An antibody approaching this site on an AAA domain-containing protein from Actinomycetes faces a mixed chemical problem. The surface is mostly helical, with small nonpolar side chains lying among charged and hydroxyl-bearing ones. Burying the nonpolar groups is generally favorable, but any polar group covered along with them gives up water and needs a replacement partner.

Target sequence: MLIVLGGLPGTGKTTLARLLAARIGAVHLRVDTIEQAIVRSGLAQHPVGPVGYVVGYALAEEHLRQGLSVIAESVNPLSVTRDAWRATAVTASASSSTRPGGNRASRWARARQAF

Starting antibody Fv: VH: EVQLQESGPSLVKPSQTLSLTCSVTGDSVSSLLRSWIRKFPGNKLEYMGYIESDGDTNYHPSLKSRISITRDTSKNQYYLQLNSVTTEDTATYYCASGRGYVWGAGTTVTVSS VL: DIVLTQSPATLSVTPGDSVSLSCRASQSIVVQLHWYQQKSHESPRLLIKYALLLESGIPSRFSGSGSGTDFTLSINSVETEDFGMYFCQQALSDPVTFGGGTKLEIK

Structure prediction before any mutation:
């Protein structure tokens, strides 16, 4: 299962993601962590463009194909970004759910989880 | 090593049903999204549709009224059925894993009277 | 449907040249673009996932770049085995669509 947590900074999503990951044994992927590592390494400067999301999508796909659950966390609230996470889960033949705020359930999003 | 192999007729008459089989080896047919893709004369690719591990299907809107994708997990196979074919359905048909991680060898189907 | 426009339609080069192939999407697909190669009498082969990531076993002379609507496949120092067709594919939304292809041929 892929669970996508999006939202603005300071909404408590990282704390919630850590608690949920521990409860269900999911892999917790933070786009901010990936981007910070890239910037701190000296390979790039902010804004790093799409590379943090590319790494996030690839790692999510790999873990989902192994049968692991993934919690993906990013600050980007755009619907196209949520669609990209869903497309990644579909490719891995995994179910997905997103934080409530979207009004349109895809046939690919099978479970909505209340936190 | 995952391998996919298409089988079926190379010639089909107009108005008939095209039926193709994809045999999957090295993986379970239900472990990954399985798709059918065709390449027309002139090198145009069309993603026809797919079947998910849970059995849900998705079809190209232009084919939705006449396409069916099914599978048999006991034979490790999945299938394409395309009804009411015309000469415009003449193409090379591929089965593929995921969106195109692994492709079958392809089978050329001619629709002609 | 999301339309992918590939350019040029044909690219004639000498081995050792470096080239860039363009794929442009009719709307943003973020990074949900994949590149395939098809040589004569072969099935397509995945080269690049998510616009940027080289598939295992693909030579490092291949690279991808771009996001949103504009994407590029680059081949540094073309080799004789690289001639053939190249297709981009968007996988963001159904129906999944392909570009019209670029033919890479010997000059």
């Amino acid at each position: 299962m892929l669970i996508v947590l999006g939202g603005l900074p300071g909404t408590g999503k990282t704390t919630l993601a850590r608690l949920l990951a521990a409860r269900i044994g999911a892999v917790h992927l933070r786009v901010d962590t990936i981007e910070q590592a890239i910037v701190r390494s000296g390979l790039a400067q902010h804004p790093v463009g799409p590379v943090g999301y590319v790494v996030g999508y690839a790692l999510a796909e790999e873990h989902l194909r192994q049968g692991l659950s993934v919690i993906a966390e990013s600050v980007n609230p755009l619907s196209v970004t949520r669609d990209a996470w869903r497309a990644t889960a579909v490719t891995a033949s995994a179910s997905s759910s997103t934080r409530p705020g979207g009004n349109r359930a895809s046939r690919w999003a099978r479970a909505r989880q209340a936190f | 090593e995952v391998q996919l192999q298409e089988s079926g007729p190379s010639l089909v008459k107009p108005s008939q049903t095209l039926s193709l089989t994809c045999s999957v080896t090295g993986d379970s047919v239900s472990s990954l999204l399985r798709s059918w893709i065709r390449k027309f004369p002139g090198n145009k690719l069309e993603y026809m549709g797919y079947i998910e591990s849970d059995g849900d299907t998705n079809y190209h809107p232009s084919l939705k009224s006449r396409i069916s994708i099914t599978r048999d997990t006991s034979k490790n196979q999945y299938y394409l059925q395309l009804n009411s074919v015309t000469t415009e359905d003449t193409a090379t048909y591929y089965c593929a894993s995921g969106r195109g991680y692994v492709w079958g060898a392809g089978t050329t189907v001619t629709v002609s009277s | 449907d999301i339309v992918l426009t590939q350019s040029p339609a044909t690219l004639s080069v000498t081995p050792g040249d470096s080239v860039s192939l363009s794929c442009r999407a009719s709307q943003s697909i973020v990074v949900q673009l994949h590149w395939y190669q098809q040589k004569s009498h072969e099935s397509p082969r995945l080269l690049i996932k998510y616009a940027l990531l080289l598939e295992s076993g693909i030579p490092s002379r291949f690279s991808g770049s771009g996001s949103g609507t504009d994407f590029t496949l680059s081949i540094n120092s073309v080799e004789t085995e690289d001639f053939g067709m190249y297709f981009c594919q968007q996988a963001l939304s159904d129906p999944v669509t392909f570009g019209g292809g670029t033919k890479l041929e010997i000059k």

All structures here are modeled, and every effect on binding is a computed estimate that no experiment has tested. Residues are numbered sequentially along each chain, without an antibody numbering scheme. Each trial is compared with the template, the best design up to that point.

At the start, the light chain covers target P50, V54, Y57, V80, D83 and A84, and the heavy chain lies against target R65, V90, T91 and S93. Both chains reach target E61.

Problem 1. Does heavy-chain L32I, in CDR-H1, strengthen or weaken the modeled complex?

Solution. It strengthens it in the model. The leucine only grazes target R65, T91, A92 and S93, whereas isoleucine settles against R65. Heavy-chain L33 also gains contact with target T91, while heavy-chain Y101 loses touch with R65. Branching nearer the backbone may give a better fit against the arginine's hydrocarbon stem. This design becomes the template.

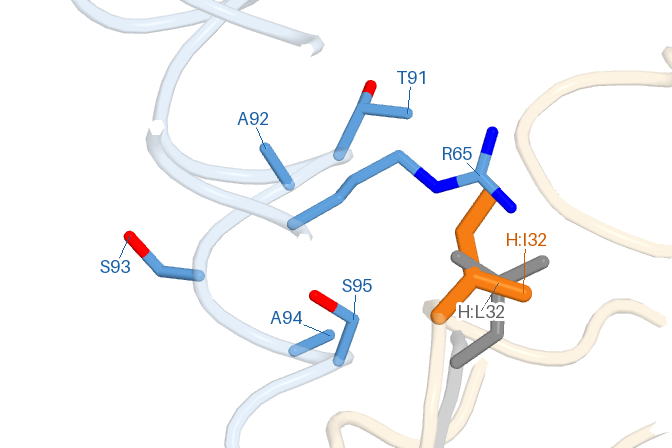
Heavy-chain L32I beside target R65, T91, A92 and S93, with the old side chain gray, the new one orange and target residues blue. These views use one predicted model apiece and draw its polar contacts as dashes; the description keeps to bonds found in a majority of the models.

Problem 2. Tell me if heavy-chain S31Y in CDR-H1, together with heavy-chain Y101F in CDR-H3, compromises predicted binding.

Solution. Yes, predicted binding is compromised. The serine has no lasting target contact, and its tyrosine replacement leans on target R65. At position 101, phenylalanine keeps the contact with target T91 but loses both the hydrogen bond and the packing with target E61. This trial alone cannot say which swap is responsible, and neither is kept.

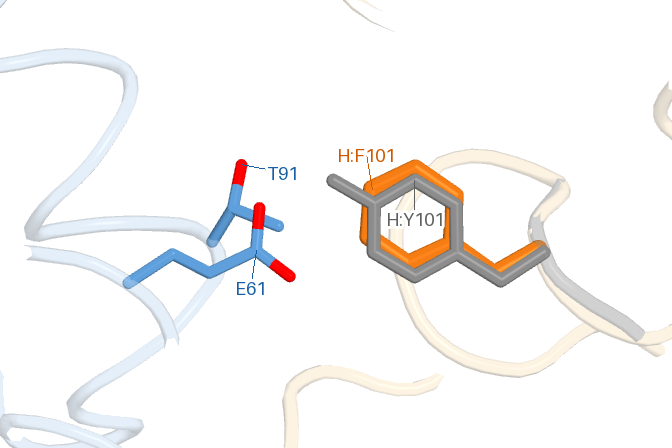
Heavy-chain Y101F with target E61 and T91.

Problem 3. Could heavy-chain D54E, in CDR-H2, weaken the interaction with the target?

Solution. Yes, it likely weakens it greatly. The swap keeps the charge and adds one methylene, and neither side chain touches the target consistently. The contacts do not explain the loss. The template keeps aspartate.

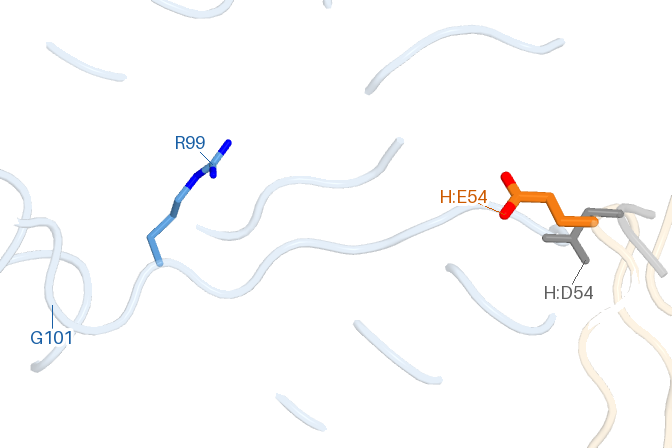
Heavy-chain D54E with target R99 and G101.

Problem 4. Does heavy-chain R99Q, in CDR-H3, strengthen or weaken the modeled complex?

Solution. It is predicted to weaken it. Arginine hydrogen-bonds to target T91 and to the backbone of target A87, while glutamine keeps only the bond to T91. The shorter, neutral amide probably cannot serve both partners as the guanidinium group does. Arginine stays.

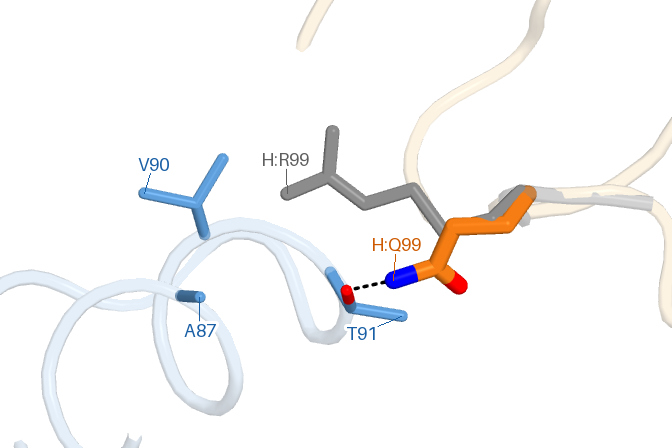
Heavy-chain R99Q with target A87, V90 and T91.

Problem 5. Tell me if light-chain V30N and L33F, both in CDR-L1, compromise predicted binding.

Solution. Yes, predicted binding is badly compromised. In the template, the valine rests on target V80 and the leucine makes no regular target contact. The variant cannot be placed reliably on the target, so its contacts are unknown. Losing a nonpolar contact or crowding the loop with a ring could each do harm, and both swaps are discarded.

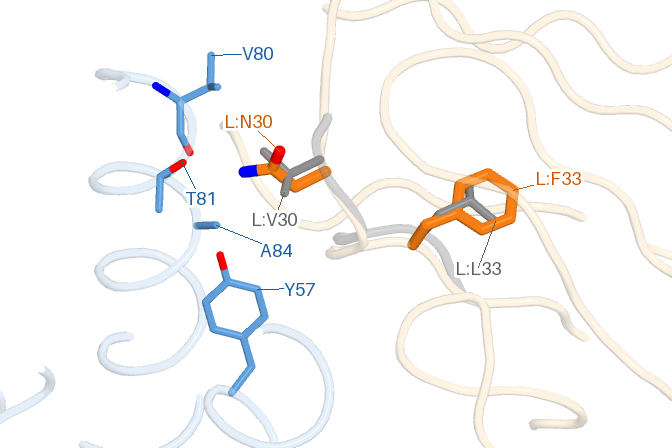
Light-chain V30N and L33F, overlaid on the template's pose, with target Y57, V80, T81 and A84.

Problem 6. Could light-chain K49T, in the framework just before CDR-L2, weaken the interaction?

Solution. Yes, it likely weakens it. Lysine forms a salt bridge with target E61, which the short, uncharged threonine does not replace. The pose shifts: heavy-chain R99 pairs with E61 instead, heavy-chain I32 leaves target R65, and heavy-chain L33 stops packing against target T91. The lysine seems to help position the whole antibody, and it is retained.

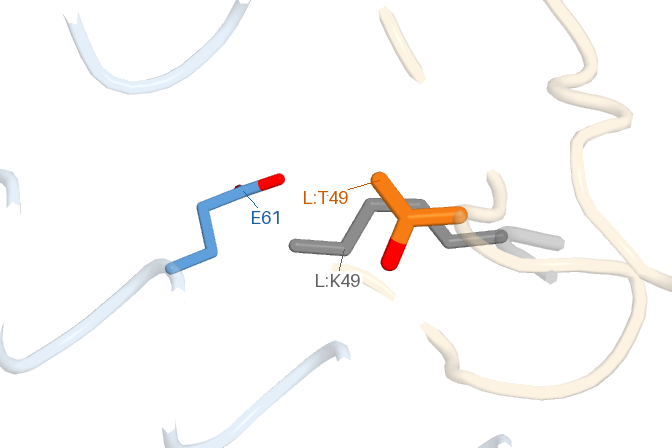
Light-chain K49T with target E61.

Problem 7. Does heavy-chain I32Y, in CDR-H1, strengthen or weaken the modeled complex?

Solution. It is predicted to weaken it severely. Isoleucine lies against target R65, but with tyrosine the model finds no dependable binding arrangement. Since leucine and isoleucine both fit here, the space may suit a medium aliphatic side chain and be too tight for a phenol ring. Isoleucine stays.

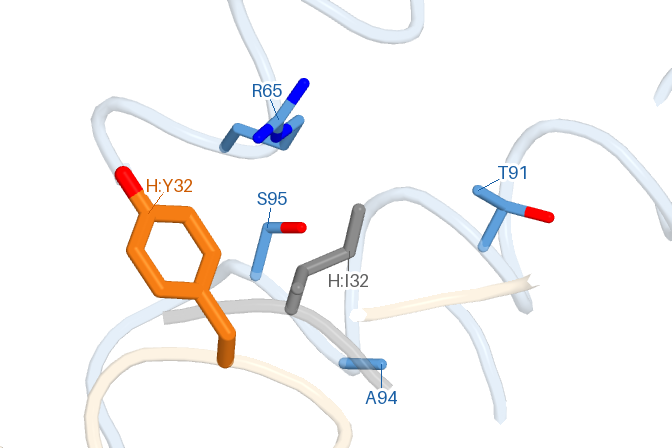
Heavy-chain I32Y with target R65, T91, A94 and S95.

Problem 8. Tell me if light-chain L52H, in CDR-L2, compromises predicted binding.

Solution. Yes, predicted binding suffers heavily. Both leucine and histidine sit against target V54, so no lost contact accounts for the result. A polar imidazole may be a poor partner for the nonpolar patch of target P50, V51 and V54. The template is unchanged.

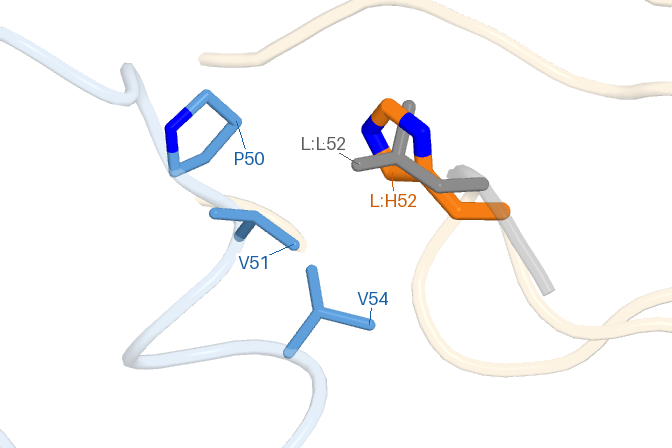
Light-chain L52H with target P50, V51 and V54.

Problem 9. Could heavy-chain S53I, in CDR-H2, weaken the interaction?

Solution. Yes, it likely weakens it by a wide margin. Serine hydrogen-bonds to the backbone of target S93, in a loop, and the isoleucine variant has no trustworthy pose. Isoleucine lacks the hydroxyl and adds bulk, either of which could matter so close to the target's main chain. Serine stays.

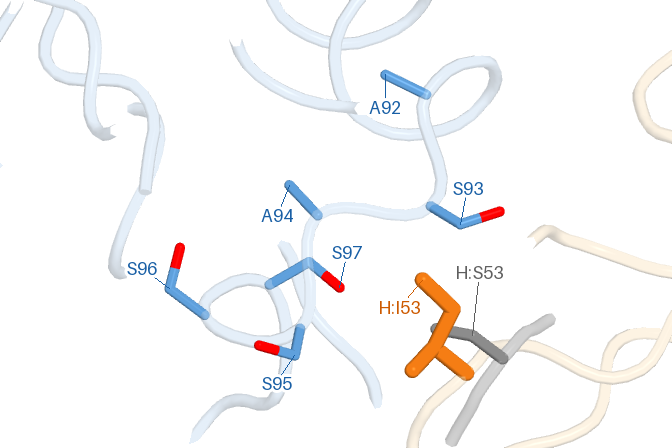
Heavy-chain S53I beside the target stretch from A92 to S97.

Problem 10. Does heavy-chain S53V, at the same position, strengthen or weaken the modeled complex?

Solution. It too is predicted to weaken it greatly. Valine cannot make serine's side-chain bond to the target S93 backbone, and again the pose is uncertain. Trimming a carbon from isoleucine brings no rescue, which suggests a need for the hydroxyl, though both replacements also branch near the backbone. Serine again stays.

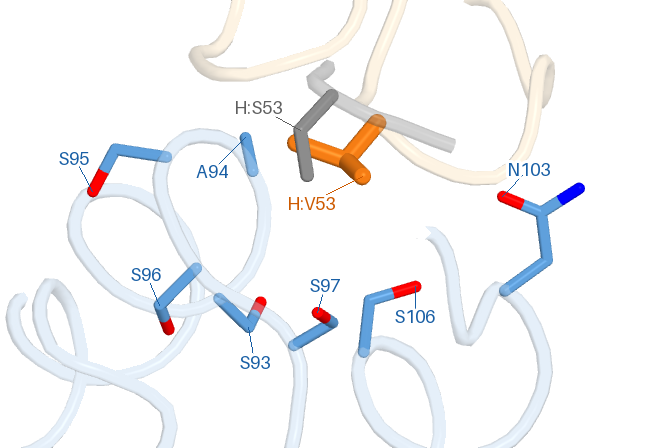
Heavy-chain S53V with target S93 to S97, N103 and S106.

Problem 11. Tell me if light-chain V30D in CDR-L1, together with light-chain E55M in CDR-L2, compromises predicted binding.

Solution. It doesn't; the model has it binding more strongly. Where valine touches target V80, aspartate hydrogen-bonds to target Y57 and nestles against Y57 and A84. Light-chain L92 takes up contact with V80. Neither residue at position 55 holds a target contact. The carboxylate is a plausible partner for the tyrosine hydroxyl, but the gain belongs to the pair, since neither swap is tested alone. Both enter the template.

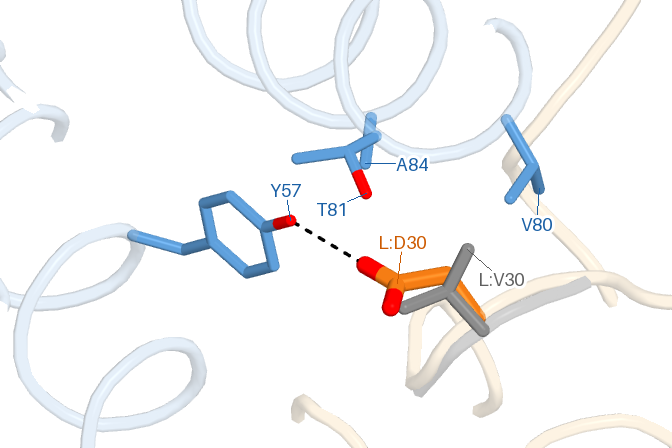
Light-chain V30D with target Y57, V80, T81 and A84.

Problem 12. Could light-chain V31G and Q32L, both in CDR-L1, weaken the interaction?

Solution. Yes, they likely weaken it. Valine fits against target P50, V54 and Y57, whereas glycine merely brushes V54. Leucine keeps glutamine's contact with target A84 and adds Y57, but forfeits the hydrogen bond to the A84 backbone. Nearby, light-chain Y50 trades packing against target V54 for E61, and light-chain L52 loses target V51. Thinner nonpolar coverage and the missing bond may both contribute. Neither swap is kept.

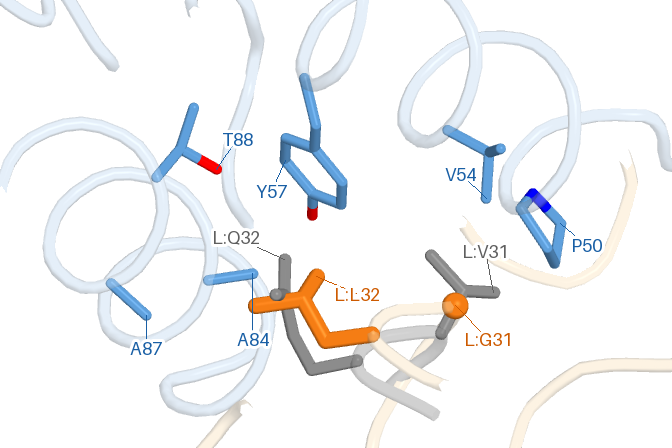
Light-chain V31G and Q32L with target P50, V54, Y57, A84, A87 and T88.

Problem 13. Does heavy-chain E52L, in CDR-H2, strengthen or weaken the modeled complex?

Solution. It is predicted to strengthen it. Glutamate only skims target V90 and S93, while leucine sits firmly against S93. A neutral side chain probably covers this spot without the cost of stripping water from a carboxylate. Leucine joins the template.

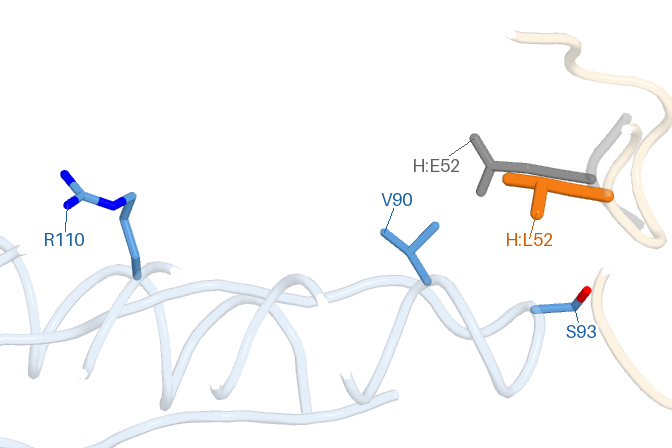
Heavy-chain E52L with target V90, S93 and R110.

Problem 14. Tell me if heavy-chain Y101F, this time alone, compromises predicted binding.

Solution. No, predicted binding is about the same. The ring still meets target T91, although its hydrogen bond and packing with target E61 disappear, and light-chain L53 loses target V54. The hydroxyl appears dispensable, perhaps because the light chain also engages E61. This casts suspicion on heavy-chain S31Y in trial 2, though the template has changed since. With no clear gain, tyrosine stays.

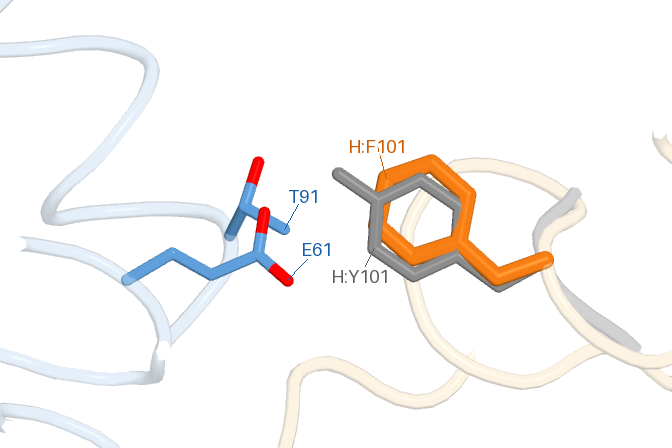
Heavy-chain Y101F with target E61 and T91.

Problem 15. Could heavy-chain S31P in CDR-H1, together with light-chain L52F in CDR-L2, weaken the interaction?

Solution. Yes, they likely weaken it. Serine only just reaches target R65 and A92, while proline presses against R65 and hydrogen-bonds to it through the backbone. Phenylalanine adds target P50 to leucine's contacts with V51 and V54. Heavy-chain S30 and S53 gain hydrogen bonds to the target R65 backbone and S93, respectively.

However, light-chain D30 shifts its packing from target Y57 to V80, light-chain Q32 loses a hydrogen bond to target T88, and light-chain L53 leaves target V54. The new contacts may come at the expense of the light chain's fit, but neither swap can be singled out. The template stands.

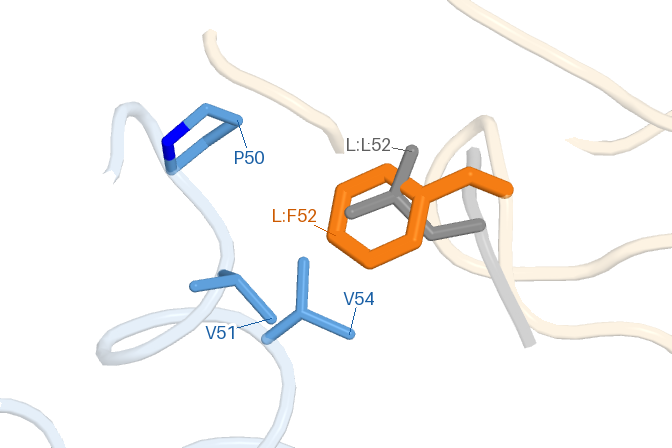
Light-chain L52F with target P50, V51 and V54.

The best design comes from trial 13 and carries heavy-chain L32I and E52L with light-chain V30D and E55M. It is predicted to bind far better than the starting antibody, and its interface is modeled with confidence.

Final antibody Fv: VH: EVQLQESGPSLVKPSQTLSLTCSVTGDSVSSILRSWIRKFPGNKLEYMGYILSDGDTNYHPSLKSRISITRDTSKNQYYLQLNSVTTEDTATYYCASGRGYVWGAGTTVTVSS VL: DIVLTQSPATLSVTPGDSVSLSCRASQSIDVQLHWYQQKSHESPRLLIKYALLLMSGIPSRFSGSGSGTDFTLSINSVETEDFGMYFCQQALSDPVTFGGGTKLEIK

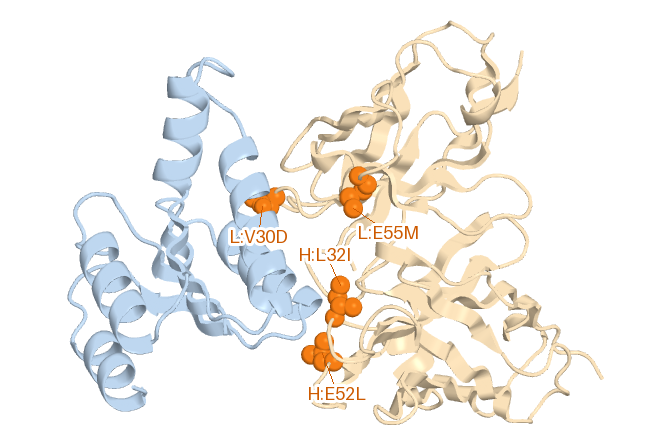
The whole final complex, with the target pale blue, the antibody pale orange and the side chains that differ from the start as orange spheres.

For this target, the predictions favor aliphatic side chains at light-chain 31 and 52, covering the target patch around P50, V51 and V54. They also favor isoleucine at heavy-chain 32, against target R65 and T91, and leucine at heavy-chain 52, against target S93. Heavy-chain L33 and light-chain Y50 and L92 supply further packing, though no trial varies them.

The favored polar anchors are light-chain K49 for target E61, heavy-chain R99 for target T91 and the A87 backbone, and heavy-chain S53 for the target S93 backbone. Light-chain D30 and Q32 hydrogen-bond around target Y57, A84 and T88, but their support comes from paired swaps. Either tyrosine or phenylalanine serves at heavy-chain 101.

The predictions argue against shortening and neutralizing the two basic anchors, and against branched nonpolar residues at heavy-chain 53, tyrosine at heavy-chain 32, histidine at light-chain 52 and glutamate at heavy-chain 54. Additional contacts deserve caution when they displace those already in place.